User: The target is an HTH arsR-type domain-containing protein from Actinomycetes.

Target sequence: MLRTPTDETRLRILAWLKEPPAAADGVTADAVAERFSLPRPVAVTHLRLLEATGMLRTSRSAGRVRYHRDDVRIAEVARMFEKGW

Starting nanobody, numbered sequentially along the chain: EVQLQASGGGFVQPGGSLRLSCAASGYSFNYFAIGWFRQAPGKEREFVSAILILLGRDTYYADSVKGRFTISRDNSKNTVYLQMNSLRAEDTATYYCAPLTPETVGKRRVELDYWGQGTQVTVSS

Predicted structure:
């Protein structure tokens, strides 16, 4: 297996975050790592990239960082690039 | 510190080709997209081409360069390329590459705090 399309992984993370319960609760880095079979540092890297660009925002609950879709920002960018993220 | 470096410019005759390179940060994939811009003397900086980095690989081109220029990227090198074919005198400019954010794209803004080094492309007989 030579293929790990990192840009596709971030698209899959965003798609997953549209679905309950992730849409309501957000996700932790551990949840992303488990869901997509990634090493935890790789999951953290994807999530931080999505946050740094404004696609995700964070909250802290029970001492854990949870990542949420920023649907307003995503819709703005999606319109500009003619995408349906 | 500057994280993007444009290179590959030079002198070429009309109809010729050049390939520009933009080395995006060697340590991080923290760009939403990378774009090419150009500025000729006495003119405003204008958009040339862009490629998505964070969410896919879609490409975008200014009408004046469609069919002649091709933007691409090499994920293993974190580098973006602009292949310029069928060059014309009107393509003469300093070319810059820059990270694009939703704010820069949404505001149609071409002014960044820092544009980095440009690379000169001169198309002349």
């Amino acid at each position: 297996m030579l293929r790990t399309p990192t840009d596709e992984t971030r698209l899959r993370i965003l798609a997953w975050l549209k679905e309950p319960p992730a849409a309501a609760d957000g996700v932790t880095a551990d949840a992303v790592a488990e869901r997509f079979s990634l090493p935890r540092p790789v999951a953290v890297t994807h999530l931080r990239l999505l946050e740094a660009t404004g696609m995700l925002r964070t909250s802290r609950s029970a001492g854990r960082v949870r990542y949420h879709r920023d649907d307003v920002r995503i819709a703005e960018v999606a319109r500009m690039f003619e995408k349906g993220w | 510190e500057v994280q993007l470096q444009a290179s590959g410019g030079g002198f070429v005759q009309p109809g010729g080709s050049l390939r520009l390179s933009c080395a995006a940060s060697g340590y991080s994939f923290n760009y939403f997209a990378i774009g090419w811009f150009r500025q000729a003397p006495g003119k405003e900086r204008e958009f040339v081409s862009a490629i998505l980095i964070l969410l896919g690989r879609d490409t975008y081109y200014a009408d004046s360069v469609k069919g002649r220029f091709t933007i691409s990227r090499d994920n293993s090198k974190n580098t973006v390329y602009l292949q310029m074919n069928s060059l014309r005198a009107e393509d003469t400019a300093t070319y810059y590459c820059a990270p694009l954010t939703p704010e820069t794209v949404g505001k149609r803004r071409v002014e960044l705090d820092y544009w980095g080094q440009g690379t000169q492309v001169t198309v002349s007989s």

Expert: All structures and effects discussed here are predictions from a structural model, plausible but not verified by experiment.

User: What happens with N30L, G56P and G106R together in the nanobody?

Expert: Predicted binding is weaker. In the parent sequence, CDR1 residue N30 rests against target L49, G56 in CDR2 grazes target D7 and L11, and G106 in CDR3 has no steady contact. The candidate has no reliable pose, and no single substitution can be blamed.

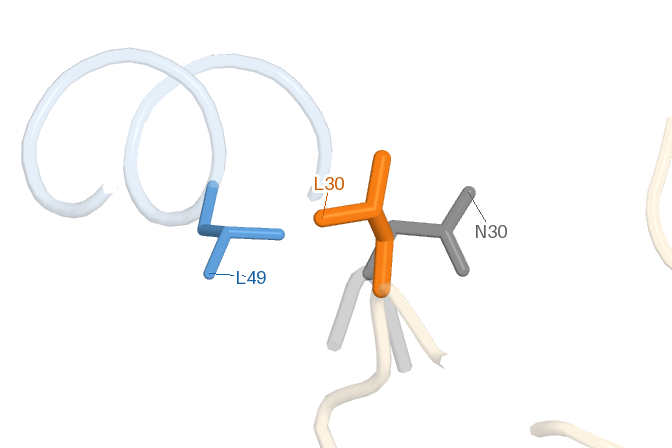
N30L near target L49, overlaid on the parent pose, with the old side chain gray, the new one orange and target residues blue. Only one of the repeated predictions is pictured each time, with dashes for its possible hydrogen bonds; only those that persist from model to model count as bonds in the text.

User: What about Y31D in CDR1?

Expert: The predicted effect is strongly negative, and no convincing complex forms. Y31 has no steady contact with the target, so contacts do not explain this.

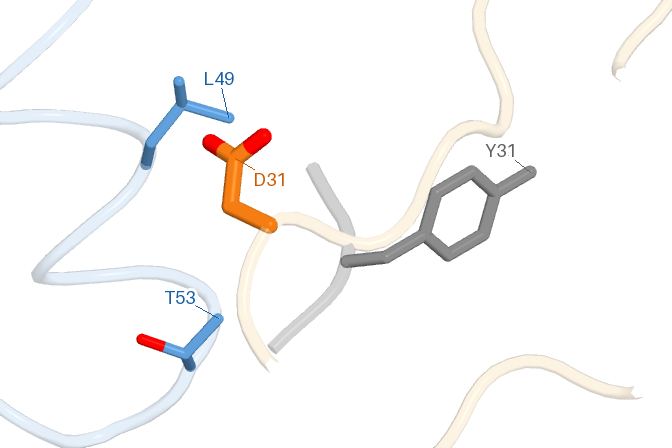
Y31D overlaid on the parent pose, with target L49 and T53.

User: How do Y31F, L52I and R57I fare together?

Expert: The calculation heavily disfavors them, leaving the pose uncertain. In the parent's CDR2, L52 lies against target F81 and W85, and R57 forms a salt bridge with target D7. Branching at 52 or losing that charge could hurt, but the effects are not separated.

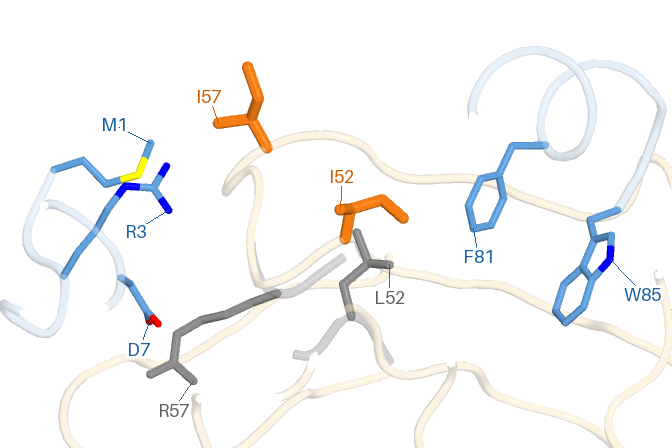
L52I and R57I with target R3, D7, F81 and W85.

User: And L55M in CDR2?

Expert: Predicted binding is much weaker. The binder's L55 nestles among target R10, L11, L14, M55 and W85. Methionine is also hydrophobic, yet gives no dependable pose, suggesting that this largely nonpolar pocket selects for leucine's shape.

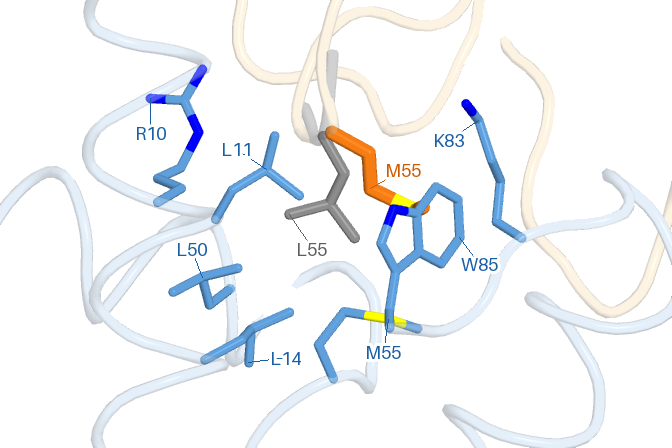
L55M overlaid on the parent pose, amid target R10, L11, L14, M55 and W85.

User: What does I53L do in the same loop?

Expert: It has a large negative predicted effect, with no settled pose. I53 only brushes target D7 and R10, so its role may be to support the loop's shape.

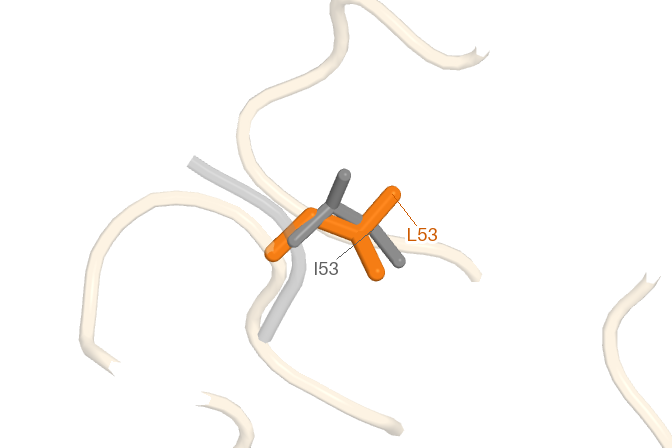
I53L overlaid on the parent pose, with no target residue close enough to draw.

User: How about D58I?

Expert: It is strongly disfavored by the calculation. D58 in CDR2 lies against target K83 and forms a salt bridge with it. Isoleucine cannot pair with that charge, which may be why no reliable complex emerges.

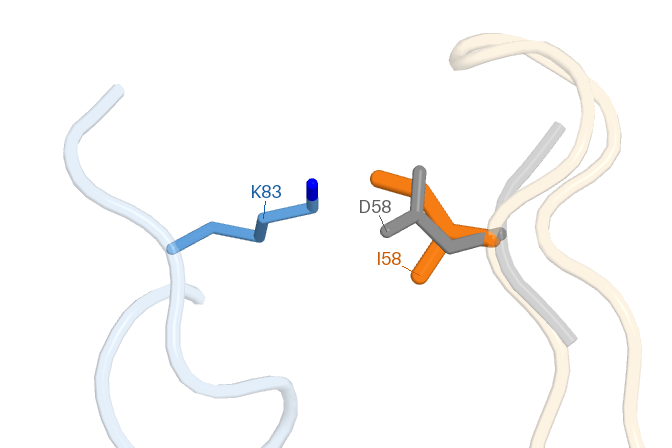
D58I overlaid on the parent pose, with target K83.

User: What is the result of G56D?

Expert: Predicted binding is far weaker, and the pose is unresolved. G56 sits just beside target D7 and L11. Aspartate brings bulk and a like charge near D7, and the loop may also need glycine's backbone freedom.

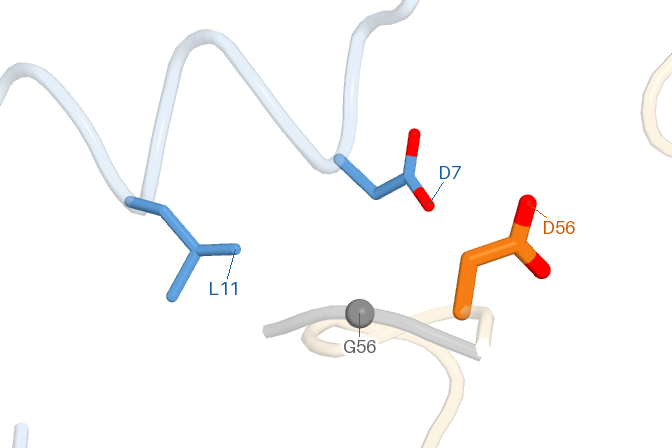
G56D overlaid on the parent pose, with target D7 and L11.

User: What if Y31F, F32N and L54V are combined?

Expert: The predicted effect is positive, and this candidate becomes the parent sequence. F31 lightly touches target T53, where tyrosine had no steady contact. F32 lay against target V77, F81 and W85; N32 keeps V77 and hydrogen-bonds to the backbone of T53. V54 retains leucine's backbone hydrogen bond to target R10 and its contact with T53, but gives up packing against R10, L49 and L50. Smaller side chains may let the loops seat better, though the credit belongs to the three together.

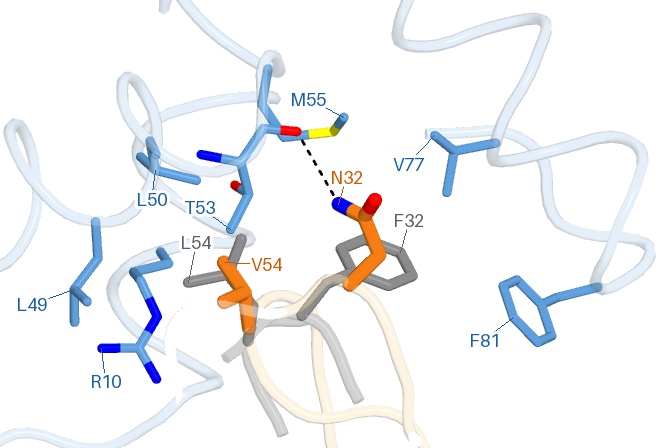
L54V and F32N with target R10, L49, L50, T53, V77 and F81.

User: On that parent, what does L100M do in CDR3?

Expert: Predicted binding is stronger, so M100 is carried forward too. Both side chains contact target F81, and elsewhere binder R57 gains packing against target D7. Flexible methionine may fit the aromatic ring better, but the contacts say little about why.

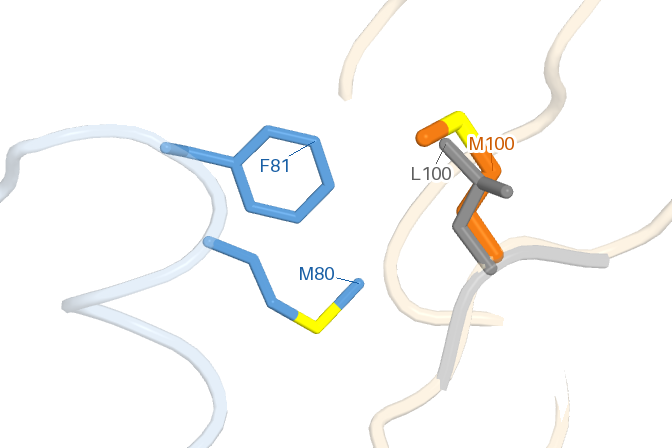
L100M with target M80 and F81.

User: How does L52F compare with the updated parent sequence?

Expert: The calculation strongly disfavors it. L52 touches target F81 and W85, whereas F52 keeps only F81, and the pose shifts. Binder F37, F47 and V105 pick up W85, but L55 loses target R10 and W85, and D58 no longer rests against K83. The ring seems to fit poorly here.

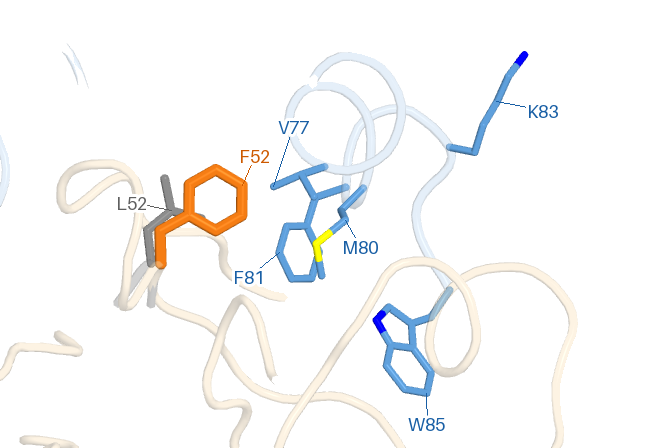
L52F with target V77, M80, F81, K83 and W85.

User: And L52M?

Expert: The predicted effect is negative, though less severe. M52 keeps target F81 but trades W85 for M80, which binder N32 now also touches. Binder F37 and F47 again meet W85, while L55 loses it and the D58 salt bridge to target K83 breaks. Leucine appears better shaped to hold W85 beside CDR2.

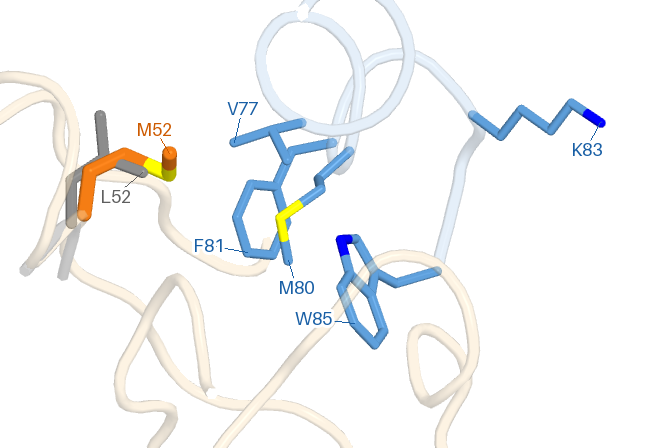
L52M with target V77, M80, F81, K83 and W85.

User: What happens with D58G?

Expert: Predicted binding is much weaker. Glycine has no steady target contact, so the K83 salt bridge disappears. Binder L55 loses target R10, and two framework links go: Y60 to the backbone of target F81, and binder R73 to target D7. A hydrogen bond from N32 to the target's T53 backbone evidently does not compensate. Together with D58I, this suggests the aspartate anchors the interface.

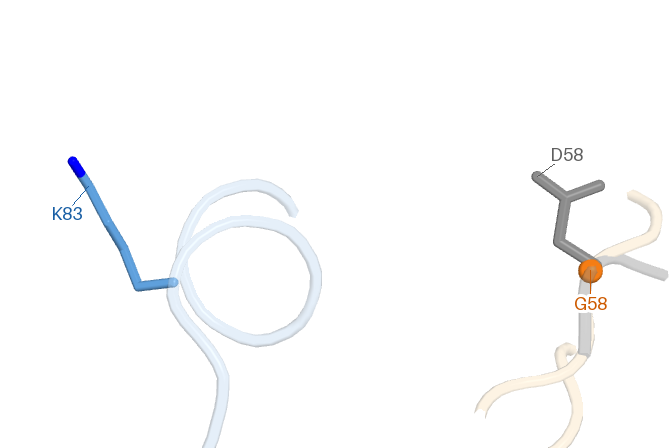
D58G with target K83.

User: What about G56L?

Expert: It is heavily disfavored by the calculation, with no trustworthy pose. Leucine is uncharged, so repulsion cannot be the whole story at 56. Tight space beside target D7 and L11, or a need for glycine's backbone angles, would fit proline, aspartate and leucine alike.

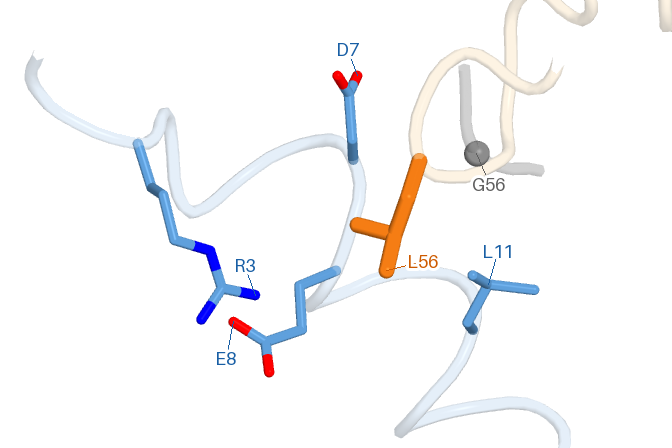
G56L overlaid on the parent pose, with target R3, D7, E8 and L11.

User: How does R57E fare?

Expert: The predicted effect is strongly negative. Arginine's salt bridge to target D7 gives way to a glutamate that touches target R3 but sits near D7's like charge. Binder L52 and L55 lose W85, and L55 also loses R10. Gains for binder F47 and M100 at W85, and for N32 at T53, seem not to offset this. Repulsion probably unsettles CDR2.

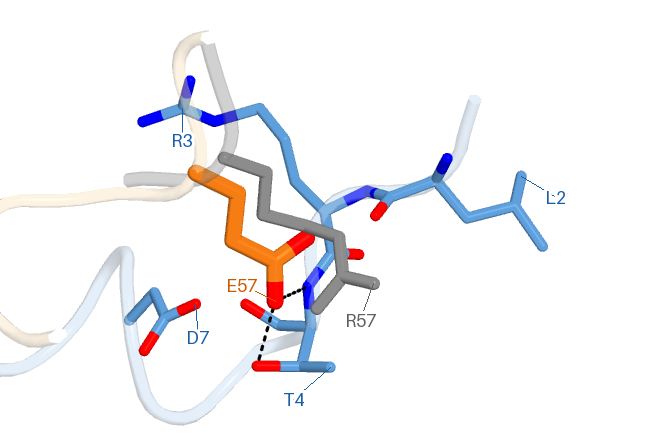
R57E with target L2, R3, T4 and D7.

User: What does L55R do?

Expert: Predicted binding is far weaker, without a credible pose. Arginine would put a long, charged side chain into leucine's pocket, among target L11, L14, M55 and W85 and beside positive R10. Both shape and charge probably count against it.

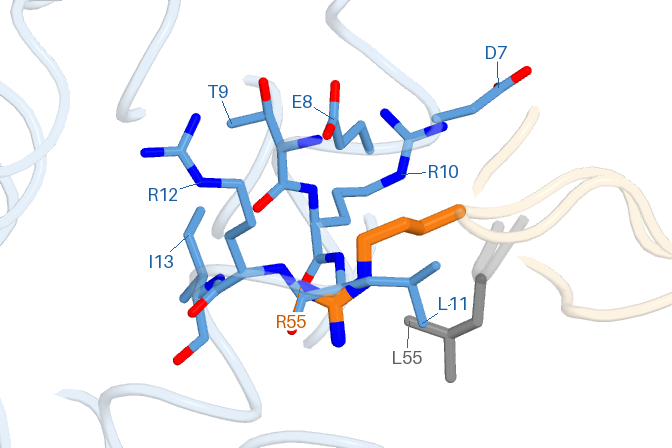
L55R overlaid on the parent pose, with target D7, R10, L11 and their neighbors.

User: What about N32E, V54N and P102L together?

Expert: The calculation strongly disfavors the set and cannot place it reliably. In the parent, N32 touches target V77, V54 contacts T53 and bonds to R10 through the backbone, and P102 in CDR3 lies against target R73, E76, V77 and M80. Added polarity at 32 or 54, or losing proline's rigidity, could each contribute.

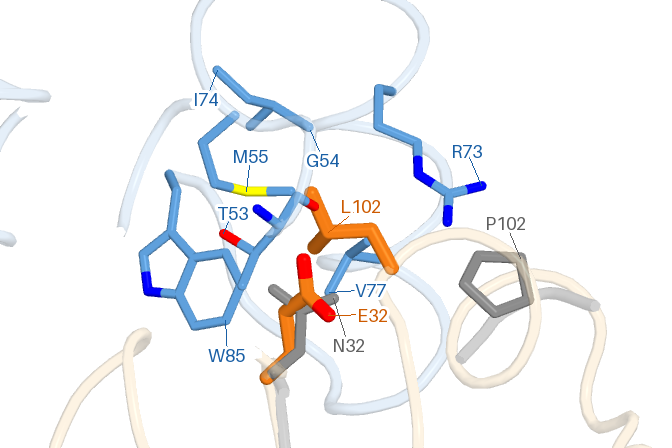
P102L and N32E overlaid on the parent pose, with target T53, R73, V77 and W85.

User: And L55W with P102D and E103W?

Expert: Their predicted effect is very negative, with no stable placement. Tryptophan may overfill the L55 pocket, aspartate replaces proline's packing with a charge near target E76, and W103 cannot make E103's salt bridge to target R73. Their individual shares are unknown.

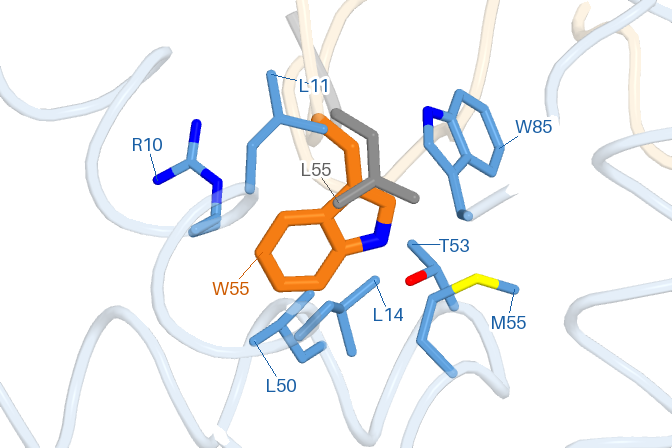
L55W overlaid on the parent pose, with target R10, L11, L14, M55 and W85.

User: What is the effect of I53S?

Expert: Predicted binding is much weaker, and the pose is undefined. I53's slight contacts with target D7 and R10 do not explain this. Since leucine is also disfavored, isoleucine's particular shape may brace CDR2.

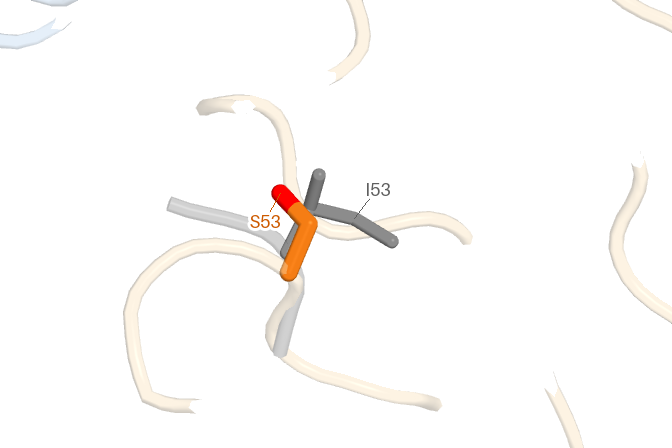
I53S overlaid on the parent pose, with no target residue close enough to draw.

User: Which design comes out best, and what does this target want from a binder?

Expert: The best carries Y31F, F32N, L54V and L100M. Its predicted binding is much stronger than the starting nanobody's, with moderate confidence in the interface.

Its sequence is: EVQLQASGGGFVQPGGSLRLSCAASGYSFNFNAIGWFRQAPGKEREFVSAILIVLGRDTYYADSVKGRFTISRDNSKNTVYLQMNSLRAEDTATYYCAPMTPETVGKRRVELDYWGQGTQVTVSS

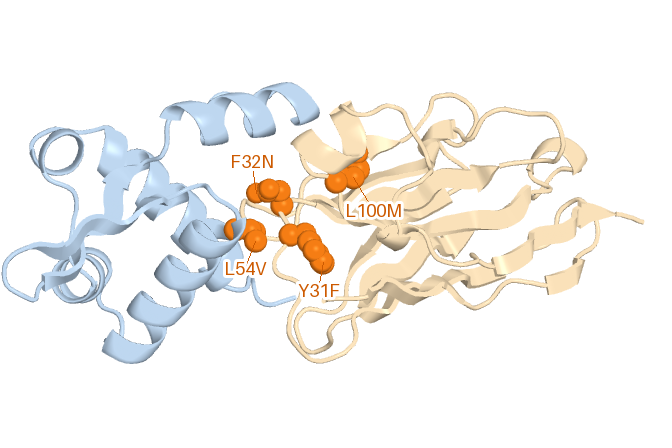
The final complex, with the target pale blue, the binder pale orange and substituted side chains as orange spheres.

The predictions favor a closely fitted hydrophobic core centered on CDR2: leucine at 55 in the pocket of target R10, L11, L14, M55 and W85, and leucine at 52 against F81 and W85. Binder A33, Y60 and M100 also surround F81, with methionine preferred to leucine at 100, while P102 and V105 cover target M80. F31, N32 and V54 are favored as a group, near target T53 and V77.

Around this core, the predictions favor complementary charges: positive R57 facing target D7 and negative D58 facing target K83. Binder R73 also pairs with D7, and E103 with target R73, though neither is tested alone. I53 and G56 are best kept despite their slight contacts. The changes to avoid are reshaping the leucines at 52 and 55, adding a side chain at 56, placing an acid at 31 or 57, and removing the acid at 58.